# Reading a two-helix interface on a Lycium lectin

The surface in question is a patch of β-strands bordered by loops, offering aromatic rings, a histidine and charges of both signs. It belongs to lectin isoform X3 from Lycium, and a 68-residue minibinder covers it with two helices. Every structure and every verdict on binding below is computed, not measured.

Target sequence: MWENFWMDKSGYISPITRRSMFYTCWVDERTKAKCFFLYAKNLHILWSEDSSKWSRPQYKEFPSDQPIQVYEMATVLSLAVGGSFDATKLSRGIEYKVSVVVLLKKFLSGWEFPVQTILVKPDGTKENRSTEDLMEKPKREWIQIQLGTFMIPEEMESITNLEFYVHERKGIKLKMGLVIKGVEISV

Starting binder sequence: KKLSKEQKEIIKKLHKLYESAVKKNSDDDDITDDLAKLYFKVFDKIKNAKDSKEAKSILKKFKKAIKK

Folding the sequences together gives this model.
Amino acid sequence: MWENFWMDKSGYISPITRRSMFYTCWVDERTKAKCFFLYAKNLHILWSEDSSKWSRPQYKEFPSDQPIQVYEMATVLSLAVGGSFDATKLSRGIEYKVSVVVLLKKFLSGWEFPVQTILVKPDGTKENRSTEDLMEKPKREWIQIQLGTFMIPEEMESITNLEFYVHERKGIKLKMGLVIKGVEISV
Amino acid sequence: KKLSKEQKEIIKKLHKLYESAVKKNSDDDDITDDLAKLYFKVFDKIKNAKDSKEAKSILKKFKKAIKK
Repeated sequence: MWENFWMDKSGYISPITRRSMFYTCWVDERTKAKCFFLYAKNLHILWSEDSSKWSRPQYKEFPSDQPIQVYEMATVLSLAVGGSFDATKLSRGIEYKVSVVVLLKKFLSGWEFPVQTILVKPDGTKENRSTEDLMEKPKREWIQIQLGTFMIPEEMESITNLEFYVHERKGIKLKMGLVIKGVEISV
Repeated sequence: KKLSKEQKEIIKKLHKLYESAVKKNSDDDDITDDLAKLYFKVFDKIKNAKDSKEAKSILKKFKKAIKK
């Protein structure tokens, strides 16, 4: 069973209270890679402190789970989500993928332009992606929008933070219908 | 971390400045990507500022940077 205790004690003060605090971590059984799920509360989200633009409902995957906060969009003009992660916590020699995990509500609207994503890799290089057709993706289920992949070589000494950004800034219509669960760093 | 009332107000101003700047530059992907990265760095610094004076100083620097 996955452990809730700290694998990373720096910067986190609360007890390892289940996954509902800031993140969940686990070891992938096949690869033995250290994997992380960063909940939305760990991210910087434009206007997230304004309850008229974002709400923070509780979510449980299963009834016995500790609840987590997801961020549900009410109405916003622009989407901007950013975060970082200490890549020294990750396993070397293993290819990771980074995805933002979202749910698209039935009444998804205002998404005129593709969502742009940026992944700054531990070697400092960047991967930019454009998510076309957001309106056509499955509704009412958690989906992954992949930002990119990376691998940290065993011998690499200079490791930058992993950084990730998700934004849409070209649209002039109010956006609705996006729910953000968090960011997954896994294999 | 609990944000002070003044930090929240400064962050609100930051959001408005960012949103205006990216809309004005929406046809230039390089500029808007740079704005986004700067915005999030500034956002984090303001949340971690020691007091409201430091937070205001950080906001002023952002304001000048986006005006060029």

On the target, the loop from His44 to Glu49 forms one side of the site and Arg169 another. Between them lie strand residues including Ala80, Val81, Gly82, Ile118, Val120, Lys126, Glu163, Tyr165 and His167. The binder's helix 1 leans mostly on the loop, around Leu46 and Trp47. Its helix 2 crosses the strands, with Phe40 in the middle and Asp29, Thr32 and Asp33 near Arg169. This design is the first incumbent; a variant replaces it only if predicted to bind better.

## K47R

Binder Lys47, on helix 2, packs against target His44. The substitution keeps the positive charge but changes its shape. Will K47R let the binder engage the target more strongly?

Result: No, about as strongly, by prediction. The incumbent stays.

Arg47 still packs on His44 and adds hydrogen bonds to His44 and to the backbone of Leu43. The likely reading is that one long, positively charged side chain does this job much as well as another.

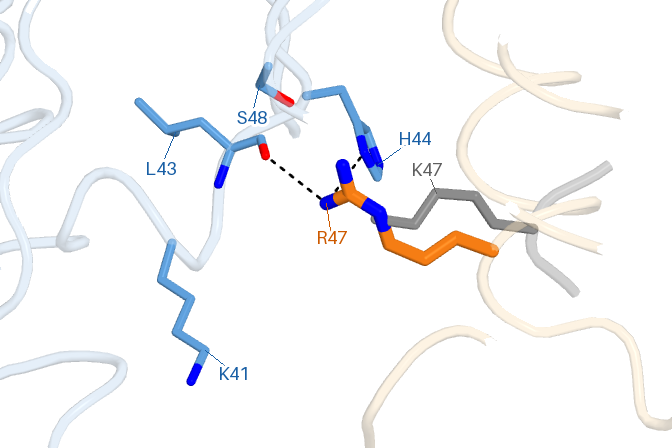
K47R on the binder, with target residues Lys41, Leu43, His44 and Ser48; old side chain gray, new one orange, target blue. Dashes in these pictures mark polar contacts in a single prediction; the discussion ignores those that don't recur across predictions.

## D29N and T32V

Both residues sit on helix 2 facing target Arg169. Asp29 forms a salt bridge with Arg169 and Lys170; Thr32 hydrogen-bonds to Arg169 and packs on it. In terms of predicted binding, is the double variant an improvement or a regression?

Result: A regression. The incumbent stays.

Asn29 keeps only a hydrogen bond to Arg169, and Val32 only packing. Lost charge pairing and lost polarity beside an arginine plausibly both matter, but the pair does not separate them.

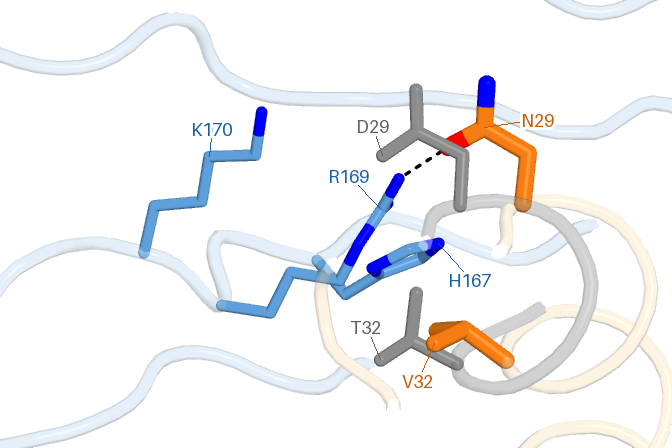
D29N and T32V on the binder, near target residues His167, Arg169 and Lys170.

## E19N

Glu19, on helix 1, hydrogen-bonds to target Trp47. Asn is also polar, but shorter and uncharged. How does E19N affect predicted binding?

Result: Unfavourable; binding suffers badly in the model. The incumbent stays.

The prediction no longer settles on a reliable placement, so there are no new contacts to read. Perhaps the shorter side chain cannot replace Glu19's reach to Trp47.

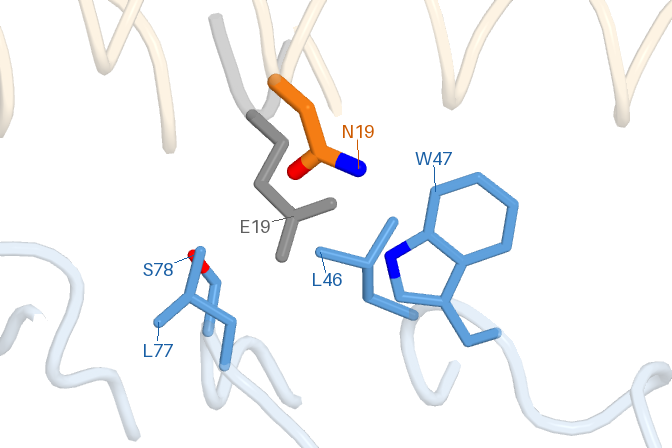
E19N on the binder, with target residues Leu46, Trp47, Leu77 and Ser78.

## H15F

His15, on helix 1, packs on target Leu46 and Trp47, and hydrogen-bonds to Glu49 and to the backbone of Trp47. Phe keeps an aromatic ring but loses the polar character. Is the H15F variant predicted to be an improvement on the incumbent?

Result: No, a large step backward. The incumbent stays.

No trustworthy bound arrangement emerges. A purely hydrophobic ring may be a poor match for a spot that borders charged Glu49.

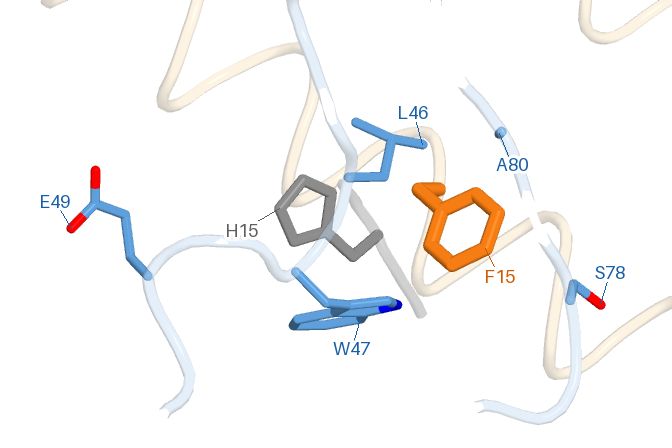
H15F on the binder, with target residues Leu46, Trp47, Glu49, Ser78 and Ala80.

## F40K

Phe40, on helix 2, packs on target His44, Ala80, Val81, Gly82 and Tyr165. The substitution puts a charged, flexible chain in its place. Does predicted binding to the target drop?

Result: Yes, it drops a long way. The incumbent stays.

The model loses its grip on how the two proteins fit together. Putting a charge where an aromatic ring had been packed is the probable cost.

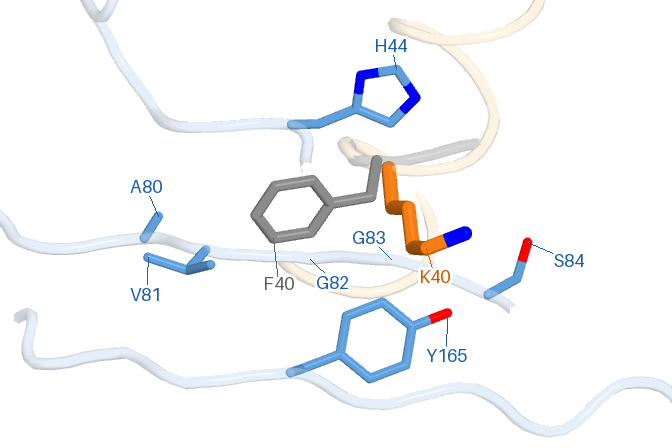
F40K laid onto the earlier design's pose, with target residues His44, Ala80, Val81, Gly82, Gly83, Ser84 and Tyr165.

## H15V and V22Q

Two helix 1 positions change. His15 has the Leu46, Trp47 and Glu49 contacts described above, while Val22 packs on target Arg169. Does this pair disrupt the binder's predicted association with the target?

Result: Yes, association is severely disrupted. The incumbent stays.

Again the predicted complex is too uncertain to interpret. Val15, like Phe15, is nonpolar, which may contribute, but V22Q was never tried alone and its share is unknown.

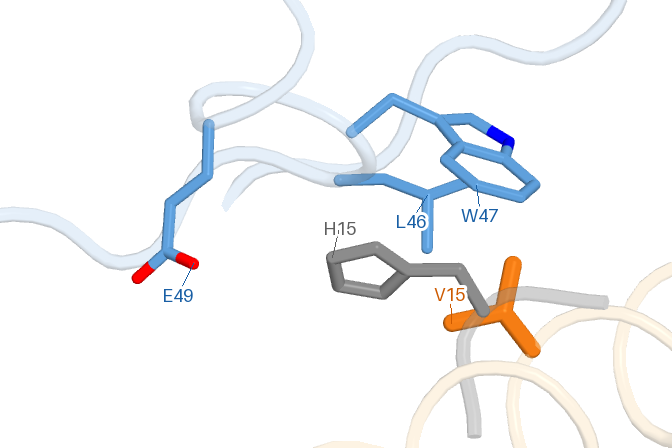
H15V on the binder, with target residues Leu46, Trp47 and Glu49.

## F43L

Phe43, on helix 2, packs on target His44. Leu is still hydrophobic, but smaller and not aromatic. Will F43L let the binder engage the target more strongly?

Result: Yes, more strongly, by prediction. F43L becomes the incumbent.

Leu43 still packs on His44. Elsewhere, binder Lys41 gains a salt bridge with target Glu163, and Lys47 a hydrogen bond to His44. The smaller side chain may let these neighbours settle better, though the contacts do not prove it.

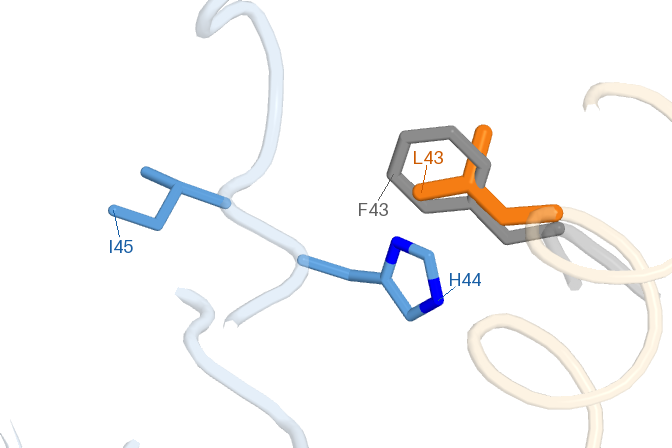
F43L on the binder, with target residues His44 and Ile45.

## D29E and T32I

In the new incumbent, Asp29 has a salt bridge with target Arg169, and Thr32 hydrogen-bonds to Arg169 and packs on it. Glu retains the negative charge; Ile gives up polarity. In terms of predicted binding, is this variant an improvement or a regression?

Result: A regression. The incumbent stays.

Glu29 forms salt bridges with both Arg169 and Lys170, while Ile32 only packs on Arg169. As with T32V, a hydrogen bond to Arg169 disappears, a plausible common cost, though each test carried a second substitution.

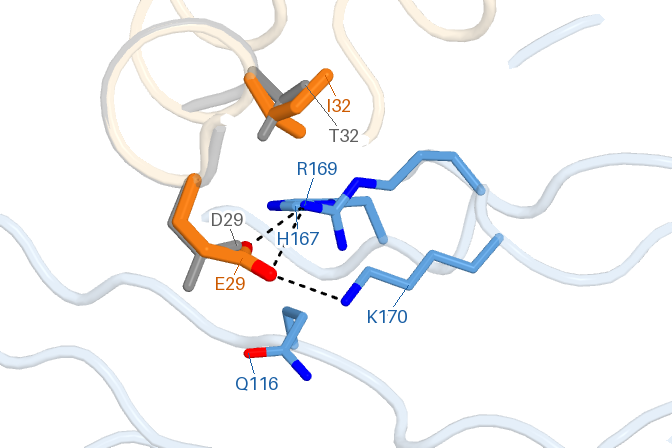
D29E and T32I on the binder, with target residues Gln116, His167, Arg169 and Lys170.

## Y18N and K37R

Tyr18, on helix 1, packs on target Leu46 and Ala80. Lys37, on helix 2, packs on Tyr165 and sits near the like charge of Lys126. How does this pair affect predicted binding?

Result: Unfavourable; binding suffers. The incumbent stays.

Arg37 packs on Ile118, Val120 and Tyr165 and forms a salt bridge with Glu163, still near Lys126. Asn18 reaches Arg169 instead of packing, and contacts by Glu19 and Asp29 also vanish. Losing the aromatic side chain at 18 may outweigh the gains at 37, but the pair cannot settle it.

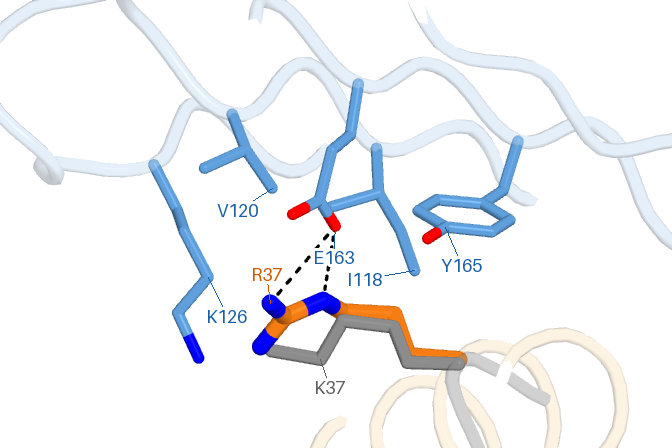
K37R on the binder, with target residues Ile118, Val120, Lys126, Glu163 and Tyr165.

## H15L

In the incumbent, His15 packs on target Leu46, Trp47 and Glu49, with hydrogen bonds to Glu49 and the backbone of Trp47. Leu offers only hydrophobic bulk. Is the H15L variant predicted to be an improvement?

Result: No, a large step backward. The incumbent stays.

The model offers no dependable pose. The outcome matches those of the Phe15 and Val15 variants, and suggests that a nonpolar side chain is unsuitable here.

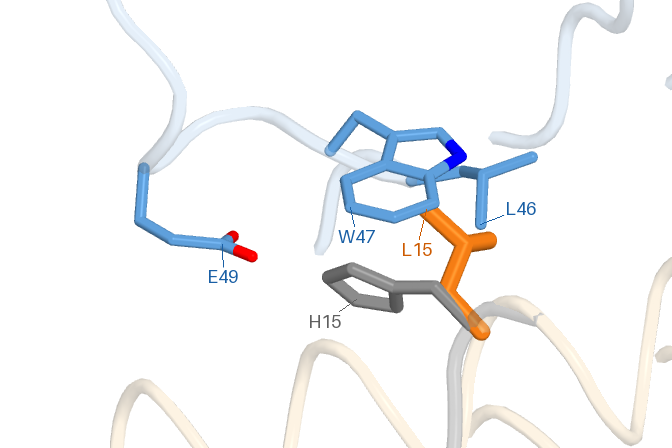
H15L laid onto the earlier design's pose, with target residues Leu46, Trp47 and Glu49.

## D44A

Asp44, on helix 2, hydrogen-bonds to target His44 and packs on it. Ala removes nearly all of that side chain. Does predicted binding drop?

Result: No, it holds steady. The incumbent stays.

Ala44 makes only marginal contact with His44. The hydrogen bond therefore seems to add little here, perhaps because other binder residues also hold His44.

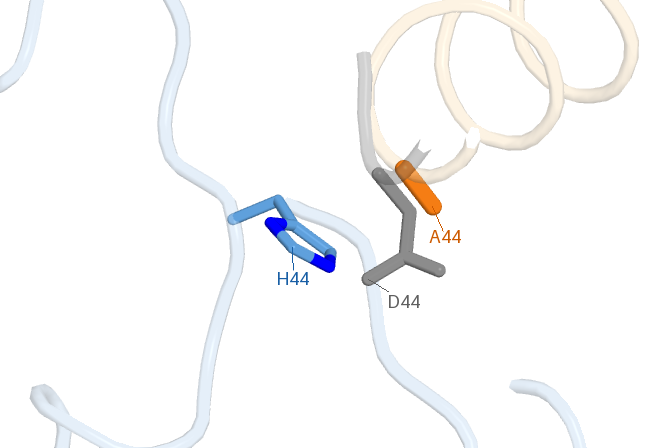
D44A on the binder, with target residue His44.

## H15N and T32Q

Asn replaces His15, which contacts target Leu46, Trp47 and Glu49. Gln replaces Thr32, which hydrogen-bonds to and packs on Arg169. Both new side chains are polar. Does the pair disrupt the predicted association?

Result: No, association is promoted. This variant becomes the incumbent.

Asn15 packs on Leu46 and Trp47 without His15's hydrogen bonds; Gln32 keeps both kinds of contact with Arg169. Binder Leu3 now packs on Glu49, and Asp33 trades a hydrogen bond to His167 for a salt bridge with Arg169. Asp29's salt bridge and Tyr18's packing on Ala80 are lost. Polarity at both positions plausibly helps, but the credit is shared.

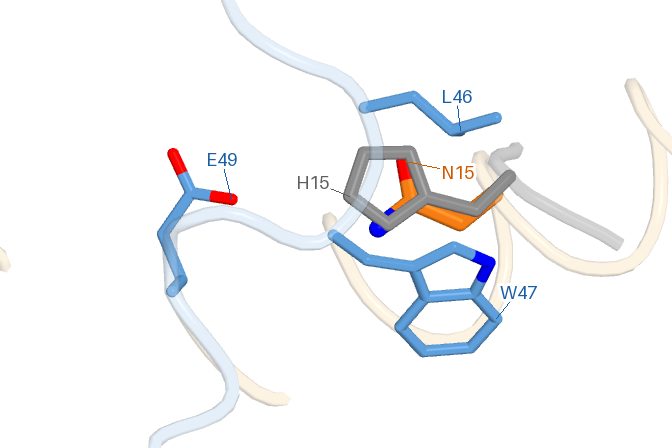
H15N on the binder, with target residues Leu46, Trp47 and Glu49.

## K37R and K47M

Lys37 now only grazes target Glu163 and Tyr165. Lys47 hydrogen-bonds to and packs on His44, and forms a salt bridge with Glu49. Will this pair let the binder engage the target more strongly?

Result: No, about as strongly, by prediction. The incumbent stays.

Arg37 packs on Val120 and Tyr165 and pairs with Glu163, despite nearby Lys126; Lys41 also pairs with Glu163. Met47 retains only packing on His44, and Asp44 loses its packing there. Gains at 37 may be offsetting the lost charge at 47.

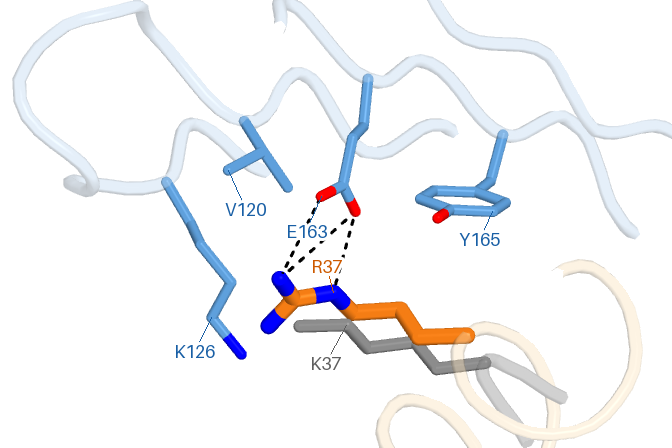
K37R on the binder, with target residues Val120, Lys126, Glu163 and Tyr165.

## L3A and D44N

Leu3, in the loop before helix 1, packs on target Glu49. Asp44 hydrogen-bonds to and packs on His44. In terms of predicted binding, is this variant an improvement or a regression?

Result: A regression. The incumbent stays.

Ala3 has no lasting contact with the target, and Asn44 keeps only its packing. Since D44A alone was neutral in the previous incumbent, the shortened residue 3 is a reasonable suspect, but not a proven one.

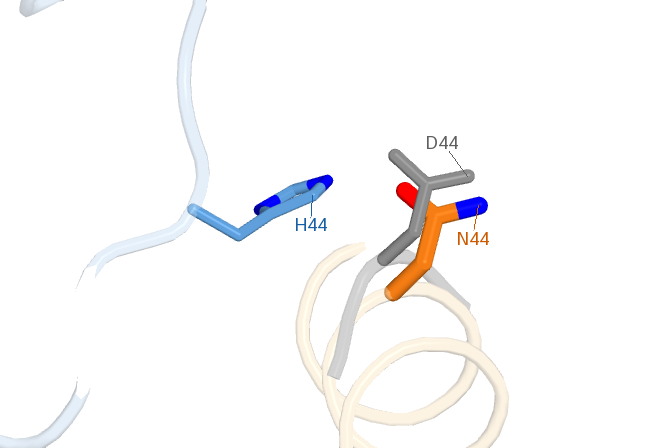
D44N on the binder, with target residue His44.

## A36L and K37R

These neighbours lie on helix 2. Ala36 grazes target Arg169, and Lys37 grazes Glu163 and Tyr165. How does the pair affect predicted binding?

Result: Favourable; binding improves. This variant becomes the incumbent.

Leu36 packs on Tyr165 and His167. Arg37 packs on Val120 and Tyr165 and pairs with Glu163, again near Lys126. Asp29 gains a hydrogen bond from its backbone to Arg169, Asp33 one to Asn128, and Phe40 packing on Ile45; Val22 loses its packing on Arg169. Added hydrophobic bulk and a charge pair probably both help, in unknown proportion.

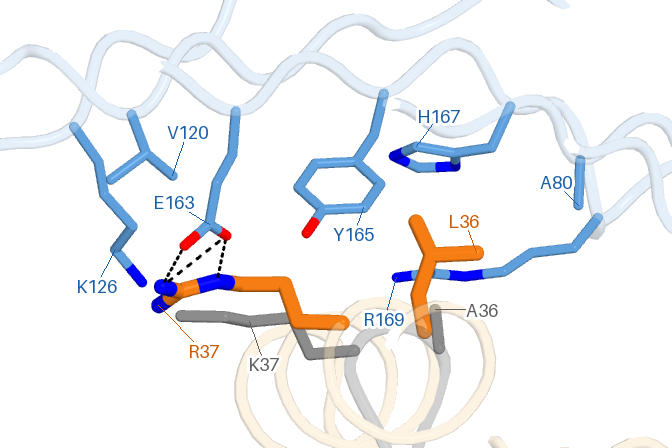
A36L and K37R on the binder, with target residues Ala80, Val120, Lys126, Glu163, Tyr165, His167 and Arg169.

## L36V and F40N

Leu36 packs on target Tyr165 and His167. Phe40 packs on His44, Ile45, Ala80, Val81, Gly82 and Tyr165. Both replacements are smaller, and Asn is polar. Is this variant predicted to be an improvement?

Result: No, a step backward. The incumbent stays.

Val36 keeps only His167, and Asn40 only His44, Gly82 and Tyr165. Some helix 1 contacts appear, but Asp33 loses its salt bridge with Arg169. Reduced hydrophobic packing is the likely cause, with the blame undivided.

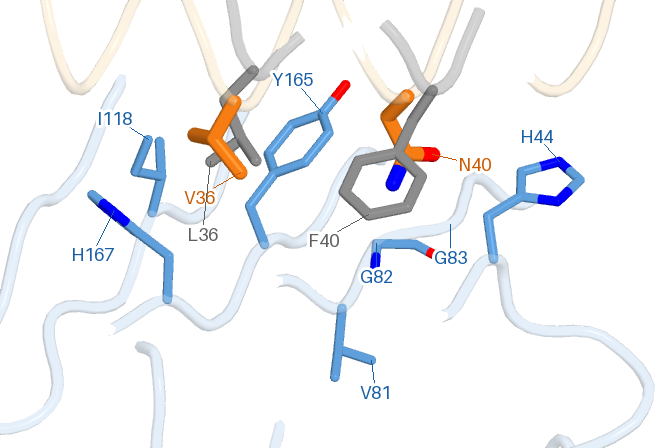
L36V and F40N on the binder, with target residues His44, Val81, Gly82, Gly83, Ile118, Tyr165 and His167.

## R37N and K41H

Arg37 packs on target Val120 and Tyr165 and forms a salt bridge with Glu163, which Lys41 also pairs with. Does predicted binding drop?

Result: Yes, it drops a long way. The incumbent stays.

Asn37 keeps just a hydrogen bond to Tyr165, and His41 has no stable contact. Both salt bridges with Glu163 are gone, which probably hurts, although the two substitutions are not separated.

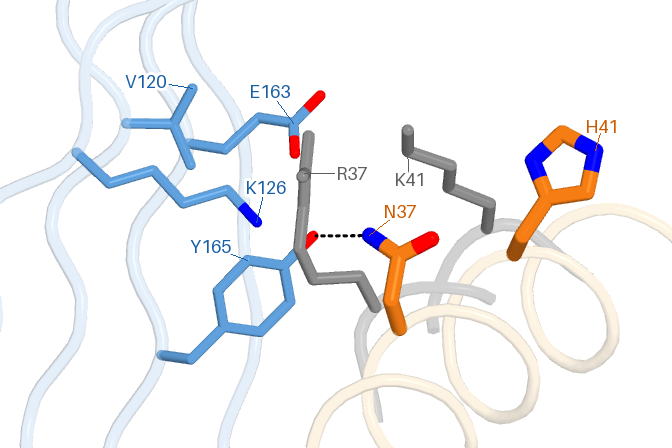
R37N and K41H on the binder, with target residues Val120, Lys126, Glu163 and Tyr165.

## The best design

The last incumbent, carrying F43L, H15N, T32Q, A36L and K37R, is the overall best, and is predicted to bind far better than the start.

Final binder sequence: KKLSKEQKEIIKKLNKLYESAVKKNSDDDDIQDDLLRLYFKVLDKIKNAKDSKEAKSILKKFKKAIKK

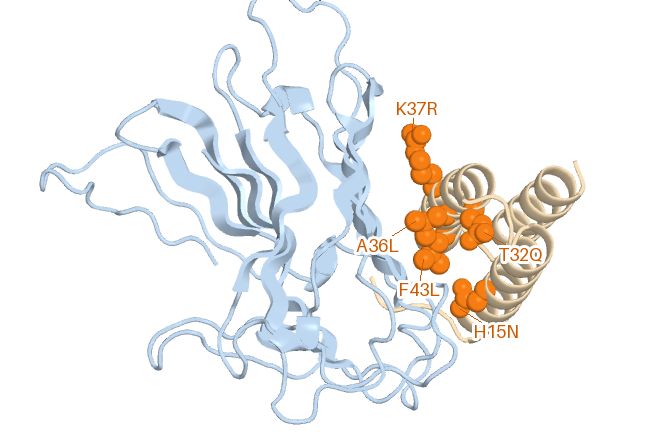
The whole final complex, target pale blue and binder pale orange, with side chains that differ from the start as orange spheres.

## What this target wants from a binder

The predictions favor a hydrophobic centre on helix 2. Phe40 should stay large and aromatic: Lys fails badly there, and Asn does worse alongside L36V. Leu suits position 43 against target His44, and Leu at 36 looks useful over Tyr165 and His167, though it was only tested in pairs.

Around that centre, they favor matched charge and polarity. Arg37 and Lys41 suit target Glu163, with Arg37's benefit depending on its companions. Near Arg169, keep a polar residue at 32; Val and Ile both appeared in weaker variants. Acidic residues at 29 and 33 fit the positive charge there, but Glu29 did not rescue its pair.

On helix 1, keep Glu19 near Trp47, and avoid Phe, Leu or Val at 15, where Asn is accepted. Tyr18 and Leu3 are best left alone, with less certainty. Positions 44 and 47 look more forgiving: D44A and K47R each changed little.